The target is a collagen triple helix repeat family protein from Eubacteriales, possibly a single domain of it. Its binding site consists mostly of loops and faces a three-helix minibinder of 81 residues. All structures and binding outcomes here come from computation, and none has been measured.

Target sequence: MTGATGVGIAEYAYIYNLGLQVVPIEADISFSNNGVILGNITHALGTAPIILGDAGTYSIWFNASCNEPNQFALFQNGAAVAGAIYGSGAGTQPNPGMVMVIANAGDVLTLRNHSSAAAVTLQTLAGGTQSNADAAILIQKMT

Starting binder: SKEKVERYMKKARKLYELHGDINEIKNNIKVVKMQIEQTEEKLKDTDLSPKLRRRMEDDLELFQEILKKLEEFLKEVEAQQ

Predicted structure:
């Protein structure tokens, strides 16, 4: 028996930062750019918060690439999401993470320098001359 | 620390050398100002441990110096226009 014919994911967002940023401990990454966004997900350029306008279950992938060893966590309404604290034990490495969250309409997501030893520097010009996406978040509403 | 300020500014100058885009400097200033505001707001929490408070205060001093240097750099670039 095959499952019901599904529709594609109707709400999604790619939000990222290009360029130089130092993120203090317990502060949130500011994202300079919006990529493709469809649905009721909003983000003002150069700010930290991302607003999930609709309730649902969201699949979220994120990365912070820093010069320093670090821990970053996805925060939802100012609280760390369970299982979404990710670390890199060495500098100059990406620190990717992923998590599923259940959200209410209007919930606020941020990506926070949580529990690192100090402020961290997002690594731009990594391996080259272009501003790279040194922090990014990919959001897909699953239901 | 002074070393972090120097490393930050070296990268900021290299970005301008490579891209020639004054808006990148302006955007960096906006980001640093926002980080200062976030840190100042967090320092209002009376329940911060002494160690965490000290680290946040050090971060604030770092960003204040970076902001000063970025504003000087912006003026330097504007004078070249």
């Amino acid at each position: 028996m095959t499952g019901a014919t599904g529709v594609g994911i109707a709400e999604y967002a790619y939000i990222y930062n290009l360029g130089l940023q130092v993120v203090p401990i317990e502060a949130d990454i500011s994202f300079s750019n919006n990529g493709v966004i469809l649905g009721n997900i909003t983000h003002a350029l150069g700010t930290a918060p991302i607003i999930l306008g609709d309730a649902g279950t969201y699949s979220i992938w994120f990365n912070a690439s820093c010069n320093e060893p670090n821990q970053f966590a996805l925060f939802q309404n100012g609280a760390a999401v369970a299982g979404a604290i990710y670390g890199s034990g060495a500098g100059t490495q990406p620190n990717p993470g992923m998590v599923m969250v259940i959200a209410n309409a209007g919930d606020v997501l941020t990506l926070r320098n949580h529990s690192s030893a100090a402020a961290v520097t997002l690594q731009t010009l990594a391996g080259g001359t272009q501003s790279n996406a040194d922090a990014a978040i990919l959001i897909q509403k699953m239901t | 620390s002074k070393e972090k300020v120097e490393r930050y500014m070296k990268k900021a100058r290299k970005l301008y050398e490579l891209h020639g885009d004054i808006n990148e400097i302006k955007n960096n200033i906006k980001v640093v100002k926002m980080q200062i505001e976030q840190t100042e707001e967090k320092l209002k929490d009376t329940d911060l441990s002494p160690k965490l408070r000290r680290r946040m205060e050090d971060d604030l001093e770092l960003f204040q110096e970076i902001l000063k240097k970025l504003e000087e750099f912006l003026k330097e670039v504007e004078a070249q226009q």

Each mutant is built on the current lead, the best design so far, and compared with it. All substitutions are in the binder.

## Mutant 1

Q: What does F63->W do in helix 3?

A: It is predicted to be very harmful. F63 rests against the target's V22 and P24, but with tryptophan the binder cannot be placed reliably. The larger ring probably does not fit.

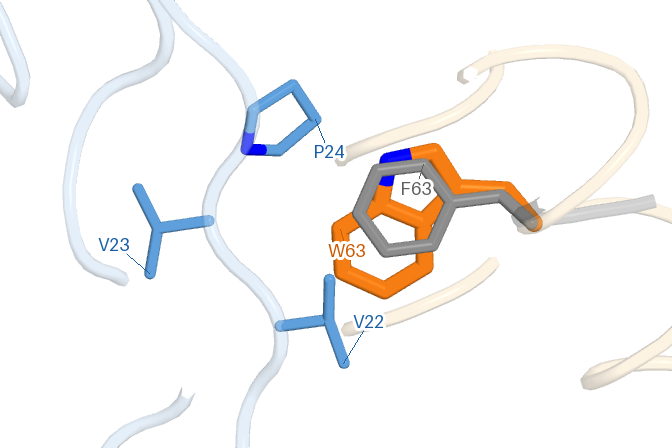
F63->W beside target V22, V23 and P24, with the old side chain gray, the new one orange and target residues blue. These views use one predicted model apiece and draw its polar contacts as dashes; a bond that most other predictions lack is treated as absent in the text.

## Mutant 2

Q: How does K11->E fare in helix 1?

A: The modelled interface improves, making this the current lead. Lysine touches target L20 and T124, hydrogen bonding to the latter's backbone. Glutamate keeps L20 and bonds instead to target N67, which the binder's R7 now also touches. An acceptor for that asparagine's amide may suit the position.

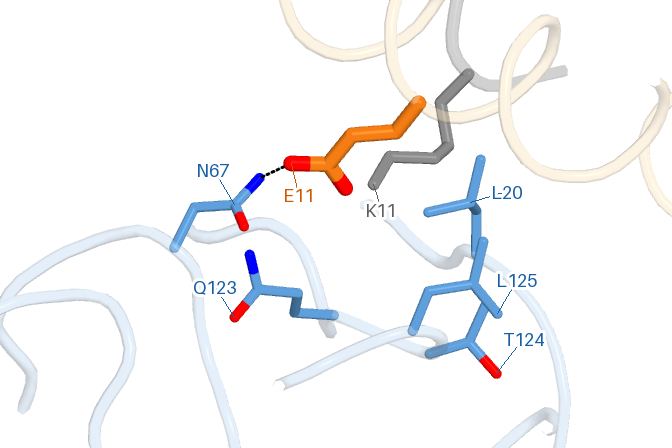
K11->E with target L20, N67 and T124.

## Mutant 3

Q: What follows from K42->N in helix 2?

A: This is a far poorer predicted binder. K42 has no stable contact in the current lead, and asparagine only grazes target E26. The binder's E11 loses its bond to target N67, but the contacts hardly explain so large a drop.

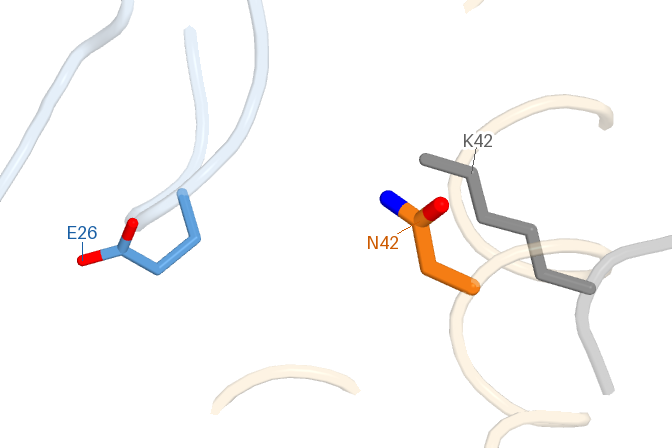
K42->N near target E26.

## Mutant 4

Q: What about K4->E + E11->K, both in helix 1?

A: The pair is expected to hurt badly. K4 forms a salt bridge with target E68 and bonds to the backbone of A119; glutamate does neither and may be repelled. K11 keeps target L20 but loses N67, undoing the earlier gain, so both substitutions may contribute.

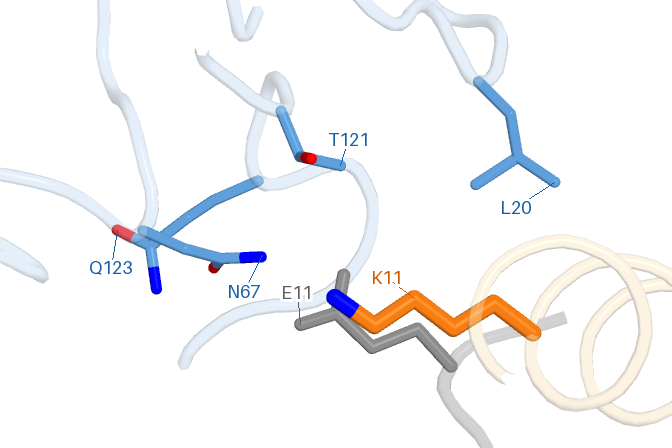
E11->K with target L20 and N67.

## Mutant 5

Q: What happens with Y8->F + E11->L + K26->R + K51->E, spread over all three helices?

A: The modelled interface deteriorates. F8 preserves the contacts with target L20 and V22, while positions 26 and 51 stay clear of the target. L11 touches target L20 and Q123 but cannot hydrogen bond to N67, making it the likeliest cause.

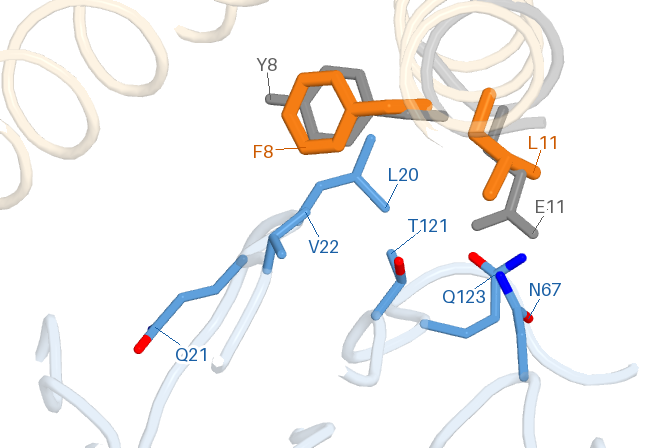
Y8->F + E11->L with target L20, V22, N67 and Q123.

## Mutant 6

Q: How does A12->L in helix 1 fare with R55->H + D59->R + F63->H in helix 3?

A: The set is predicted to destabilize the complex severely, leaving no trustworthy placement. In the lead, A12 skims target L20, while R55, D59 and F63 cover I25, P24 and V22. Reshaping so much of this nonpolar contact may be too disruptive, though no single cause stands out.

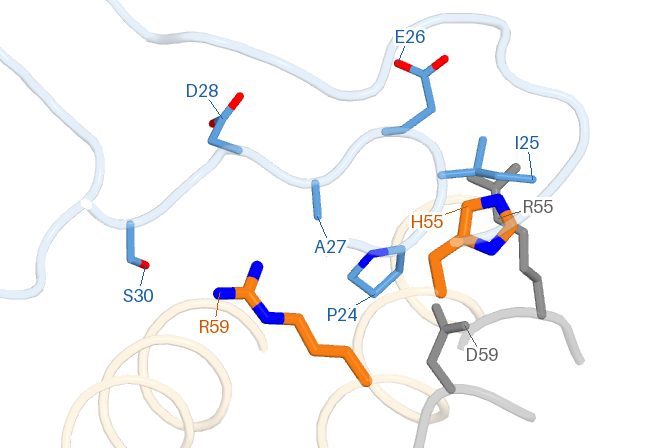
D59->R + R55->H near target P24, I25 and E26.

## Mutant 7

Q: What comes of L18->H in helix 1 plus M34->Y in helix 2?

A: They are predicted to be harmful. Tyrosine reaches target S30, T47 and the A48 backbone, where methionine only brushes G46. However, H18 keeps target T129 while losing L125, and the binder's contacts with N67 through R7 and E11 disappear. Those losses apparently outweigh the additions.

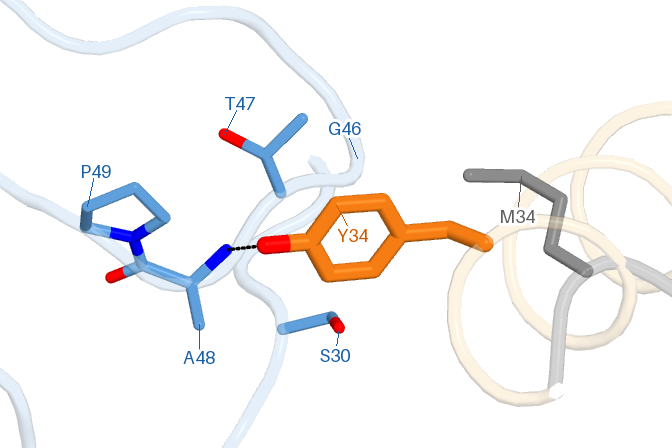
M34->Y with target S30, T47 and A48.

## Mutant 8

Q: What does Y8->F do alone in helix 1?

A: It is predicted to be harmless, and the lead stays. The ring still lies against target L20 and V22 and adds T121, so the hydroxyl seems dispensable.

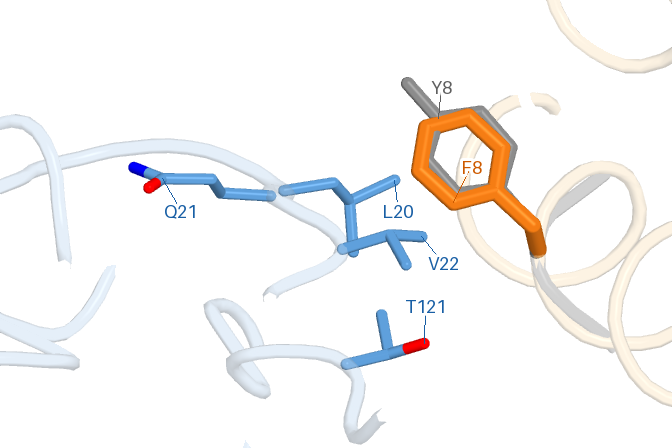
Y8->F with target L20, V22 and T121.

## Mutant 9

Q: How does F63->L fare in helix 3?

A: It is expected to help and is carried forward. Leucine keeps target V22 and gives up P24, which the binder's Q35 now touches while bonding to Q21. The binder's V31 also meets Q21. A smaller nonpolar side chain may let helix 2 settle closer, consistent with tryptophan's result.

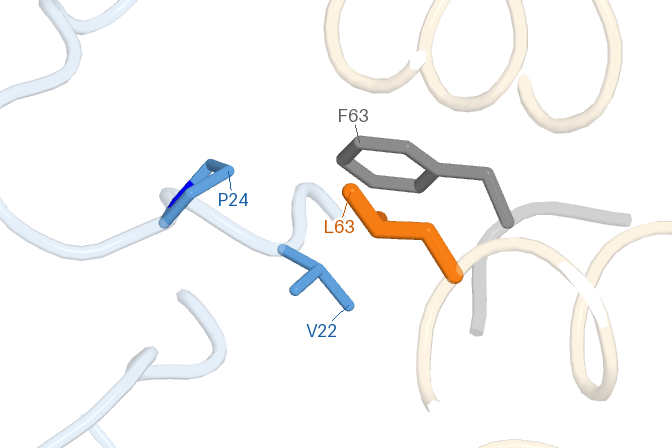
F63->L beside target V22 and P24.

## Mutant 10

Q: What about L18->I + Q35->S + L52->H + D59->T, across all three helices?

A: Predicted binding is poorer. I18 loses target L125, and H52 loses a faint touch on I25. S35 trades target Q21, P24 and D28 for a bond to the V22 backbone. T59 keeps target P24 but drops aspartate's backbone bonds to I25 and A119. Any of these losses could matter.

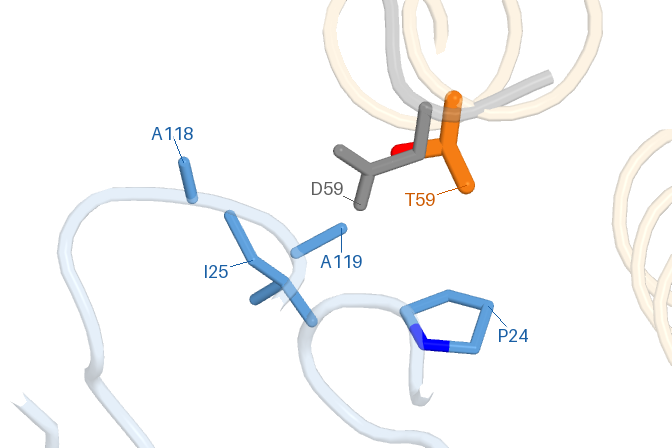
D59->T with target P24, I25 and A119.

## Mutant 11

Q: What is the effect of Q38->R in helix 2?

A: It is predicted to be neutral and is not kept. Glutamine grazes target A27 and D28, whereas arginine bonds to S30 and the D28 backbone. Such bonds may merely replace bonds to water.

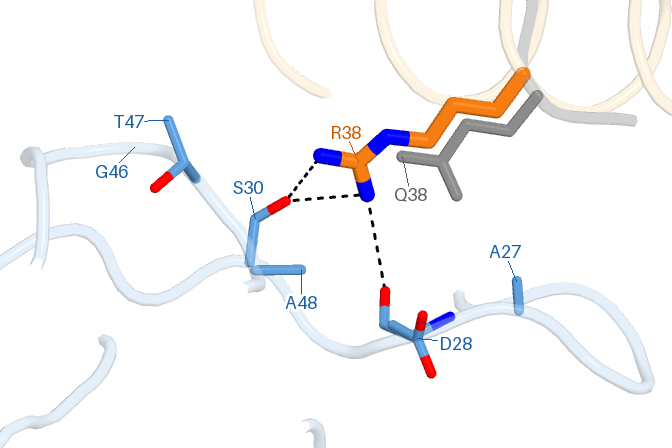
Q38->R with target A27, D28 and S30.

## Mutant 12

Q: How does M56->H + L62->E fare in helix 3?

A: The pair is expected to hurt. Position 56 shifts from target E26 to I25, and the binder's D59 loses target A119. E62, like leucine, only skims target V22 and A119, but a charge beside these nonpolar residues may be costly.

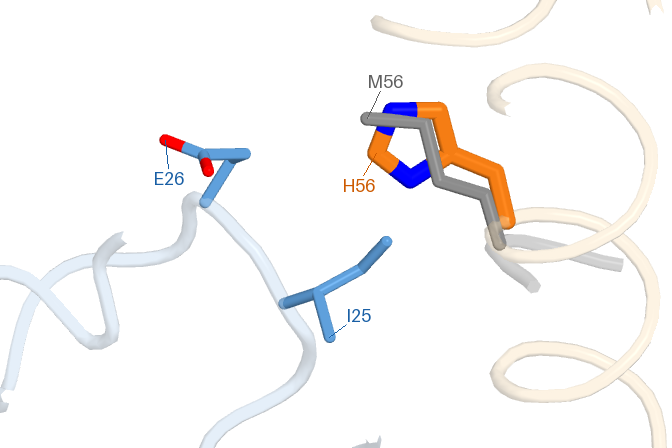
M56->H with target I25 and E26.

## Mutant 13

Q: What does I66->V do in helix 3?

A: The modelled interface is about as good, and the lead stays. The shorter valine loses only a marginal contact with target V22.

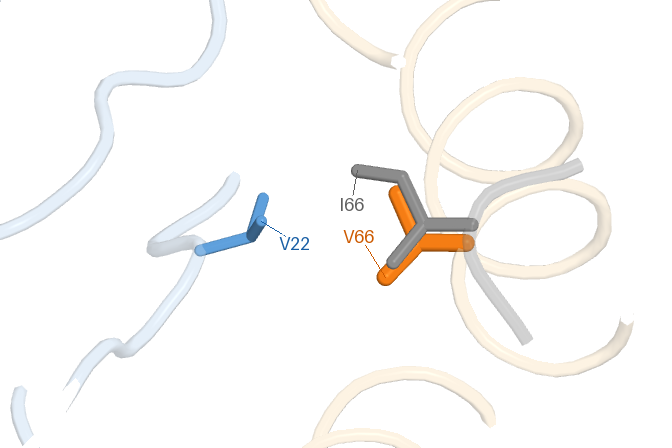
I66->V near target V22.

## Mutant 14

Q: And V31->N in helix 2?

A: It is predicted to be harmless but is not adopted. Either side chain touches target Q21, although the binder's Q35 loses its bond there. This spot seems to tolerate a polar residue.

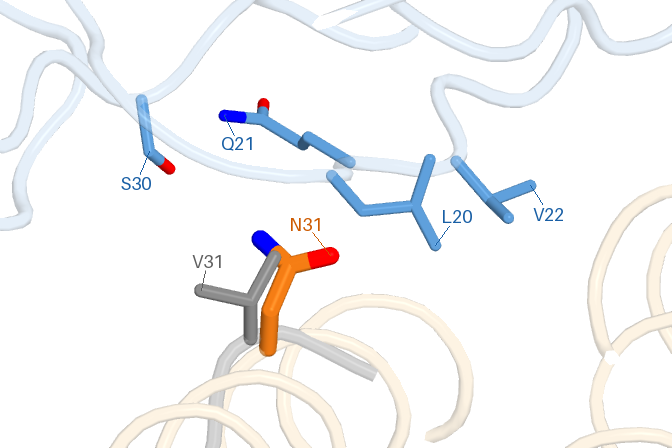
V31->N with target L20 and Q21.

## Mutant 15

Q: What happens with K14->R + K26->R + Q38->R + M56->H, across all three helices?

A: Together they are predicted to stabilize the complex and become the current lead. R14 retains target L125 and adds a bond to the G128 backbone. R38 forms a salt bridge with target D28, H56 moves from E26 to I25, and R26 makes no lasting contact. Arginine's reach may help, but R38 alone was neutral and no substitution can take sole credit.

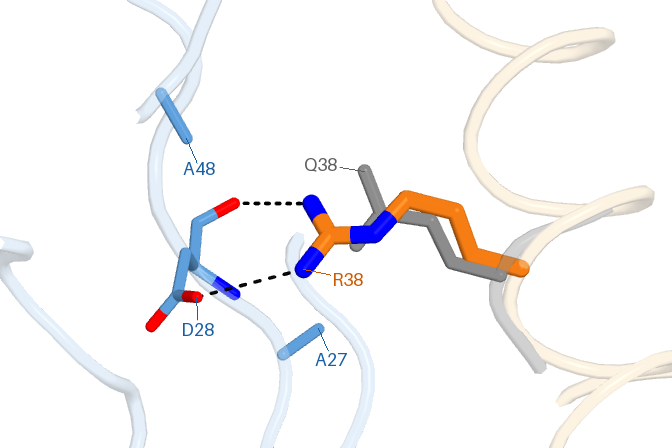
Q38->R with target A27 and D28.

## Mutant 16

Q: How does N28->A + K42->N fare in helix 2?

A: The result is a better predicted binder and takes the lead. Alanine sits against target L20, which asparagine only grazes, plausibly a better nonpolar match. N42 keeps the bond that lysine now makes to the target's E26 backbone, and the binder's R7 bonds to N67. K42->N hurt greatly in mutant 3, so its effect may depend on the surrounding substitutions.

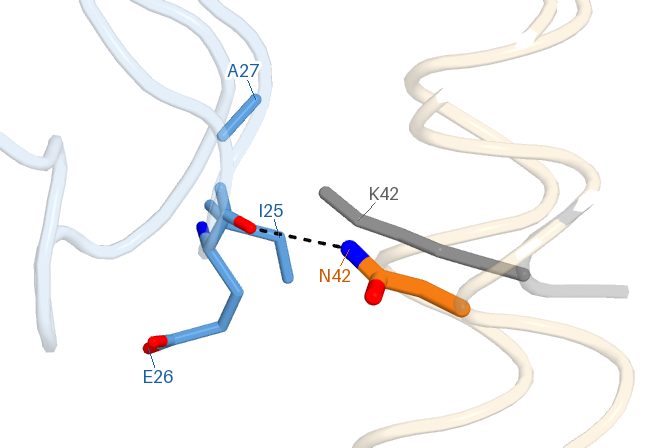
K42->N with target I25, E26 and A27.

## Mutant 17

Q: What about Y8->F + E17->A in helix 1?

A: Little change is predicted, and neither is kept. F8 still covers target L20 and V22, and position 17 has no stable target contact either way.

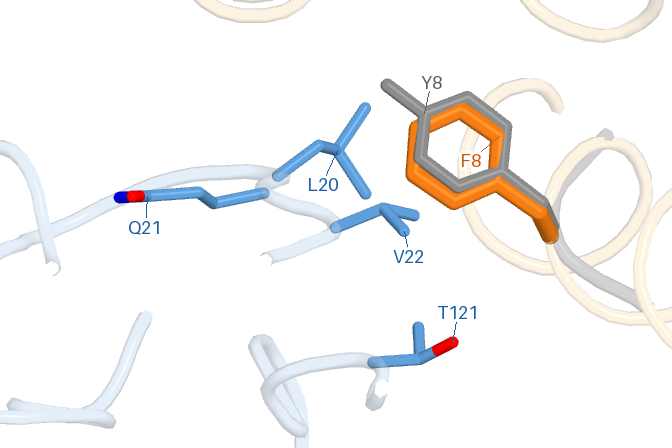
Y8->F with target L20 and V22.

## Mutant 18

Q: What does Y8->F do alone in helix 1 of this lead?

A: It is again predicted to be harmless, and the lead stands. Phenylalanine keeps target L20 and V22 and adds T121 without evident benefit.

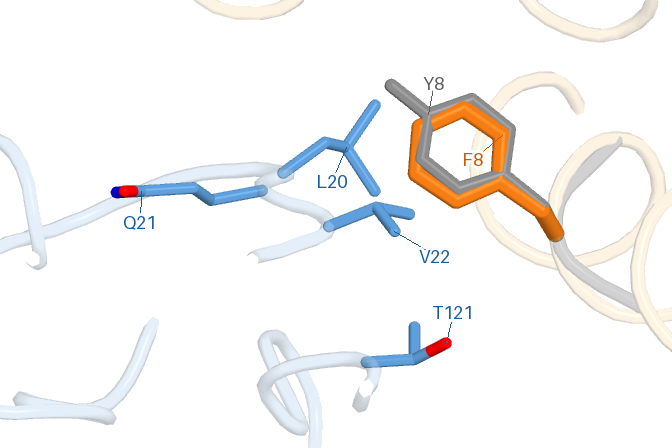
Y8->F beside target L20, V22 and T121.

## What this target wants

The best design is mutant 16, a far better predicted binder than the start, with a confidently modelled interface. It carries K11->E + K14->R + K26->R + N28->A + Q38->R + K42->N + M56->H + F63->L.

Final binder: SKEKVERYMKEARRLYELHGDINEIRNAIKVVKMQIERTEENLKDTDLSPKLRRRHEDDLELLQEILKKLEEFLKEVEAQQ

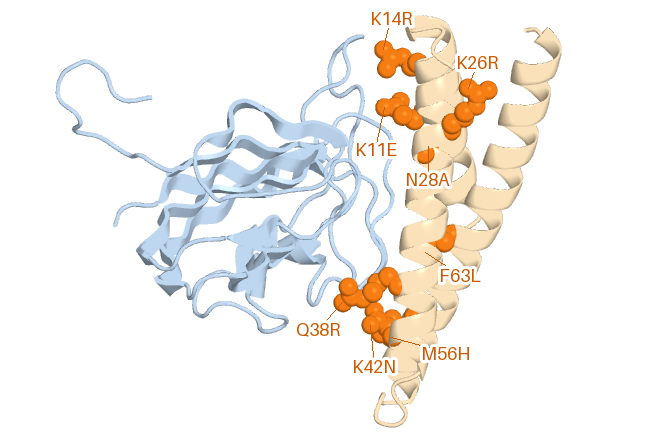
The final complex, with the target pale blue, the binder pale orange and side chains that differ from the start as orange spheres.

The predictions favor nonpolar cover for the target's L20, V22, P24 and L125. The binder supplies it through tyrosine or phenylalanine at 8, leucine at 15, alanine at 28 and leucine at 63, where leucine beats both aromatics tried alone.

Around this patch, they favor glutamate at binder position 11, with R7 reaching target N67 and K4 facing E68. The best design also uses R14 for the target's G128 backbone, L18 and H19 for T129, Q35 for Q21, R38 for D28, R55 and H56 for I25, and D59 for the I25 and A119 backbones, though their separate contributions are uncertain.

Avoid tryptophan at binder position 63 and lysine at 11, and treat asparagine at 42 as dependent on context. Combined mutants also argue, less firmly, against an acid at 4 or 62 and against replacing L18, Q35 or D59.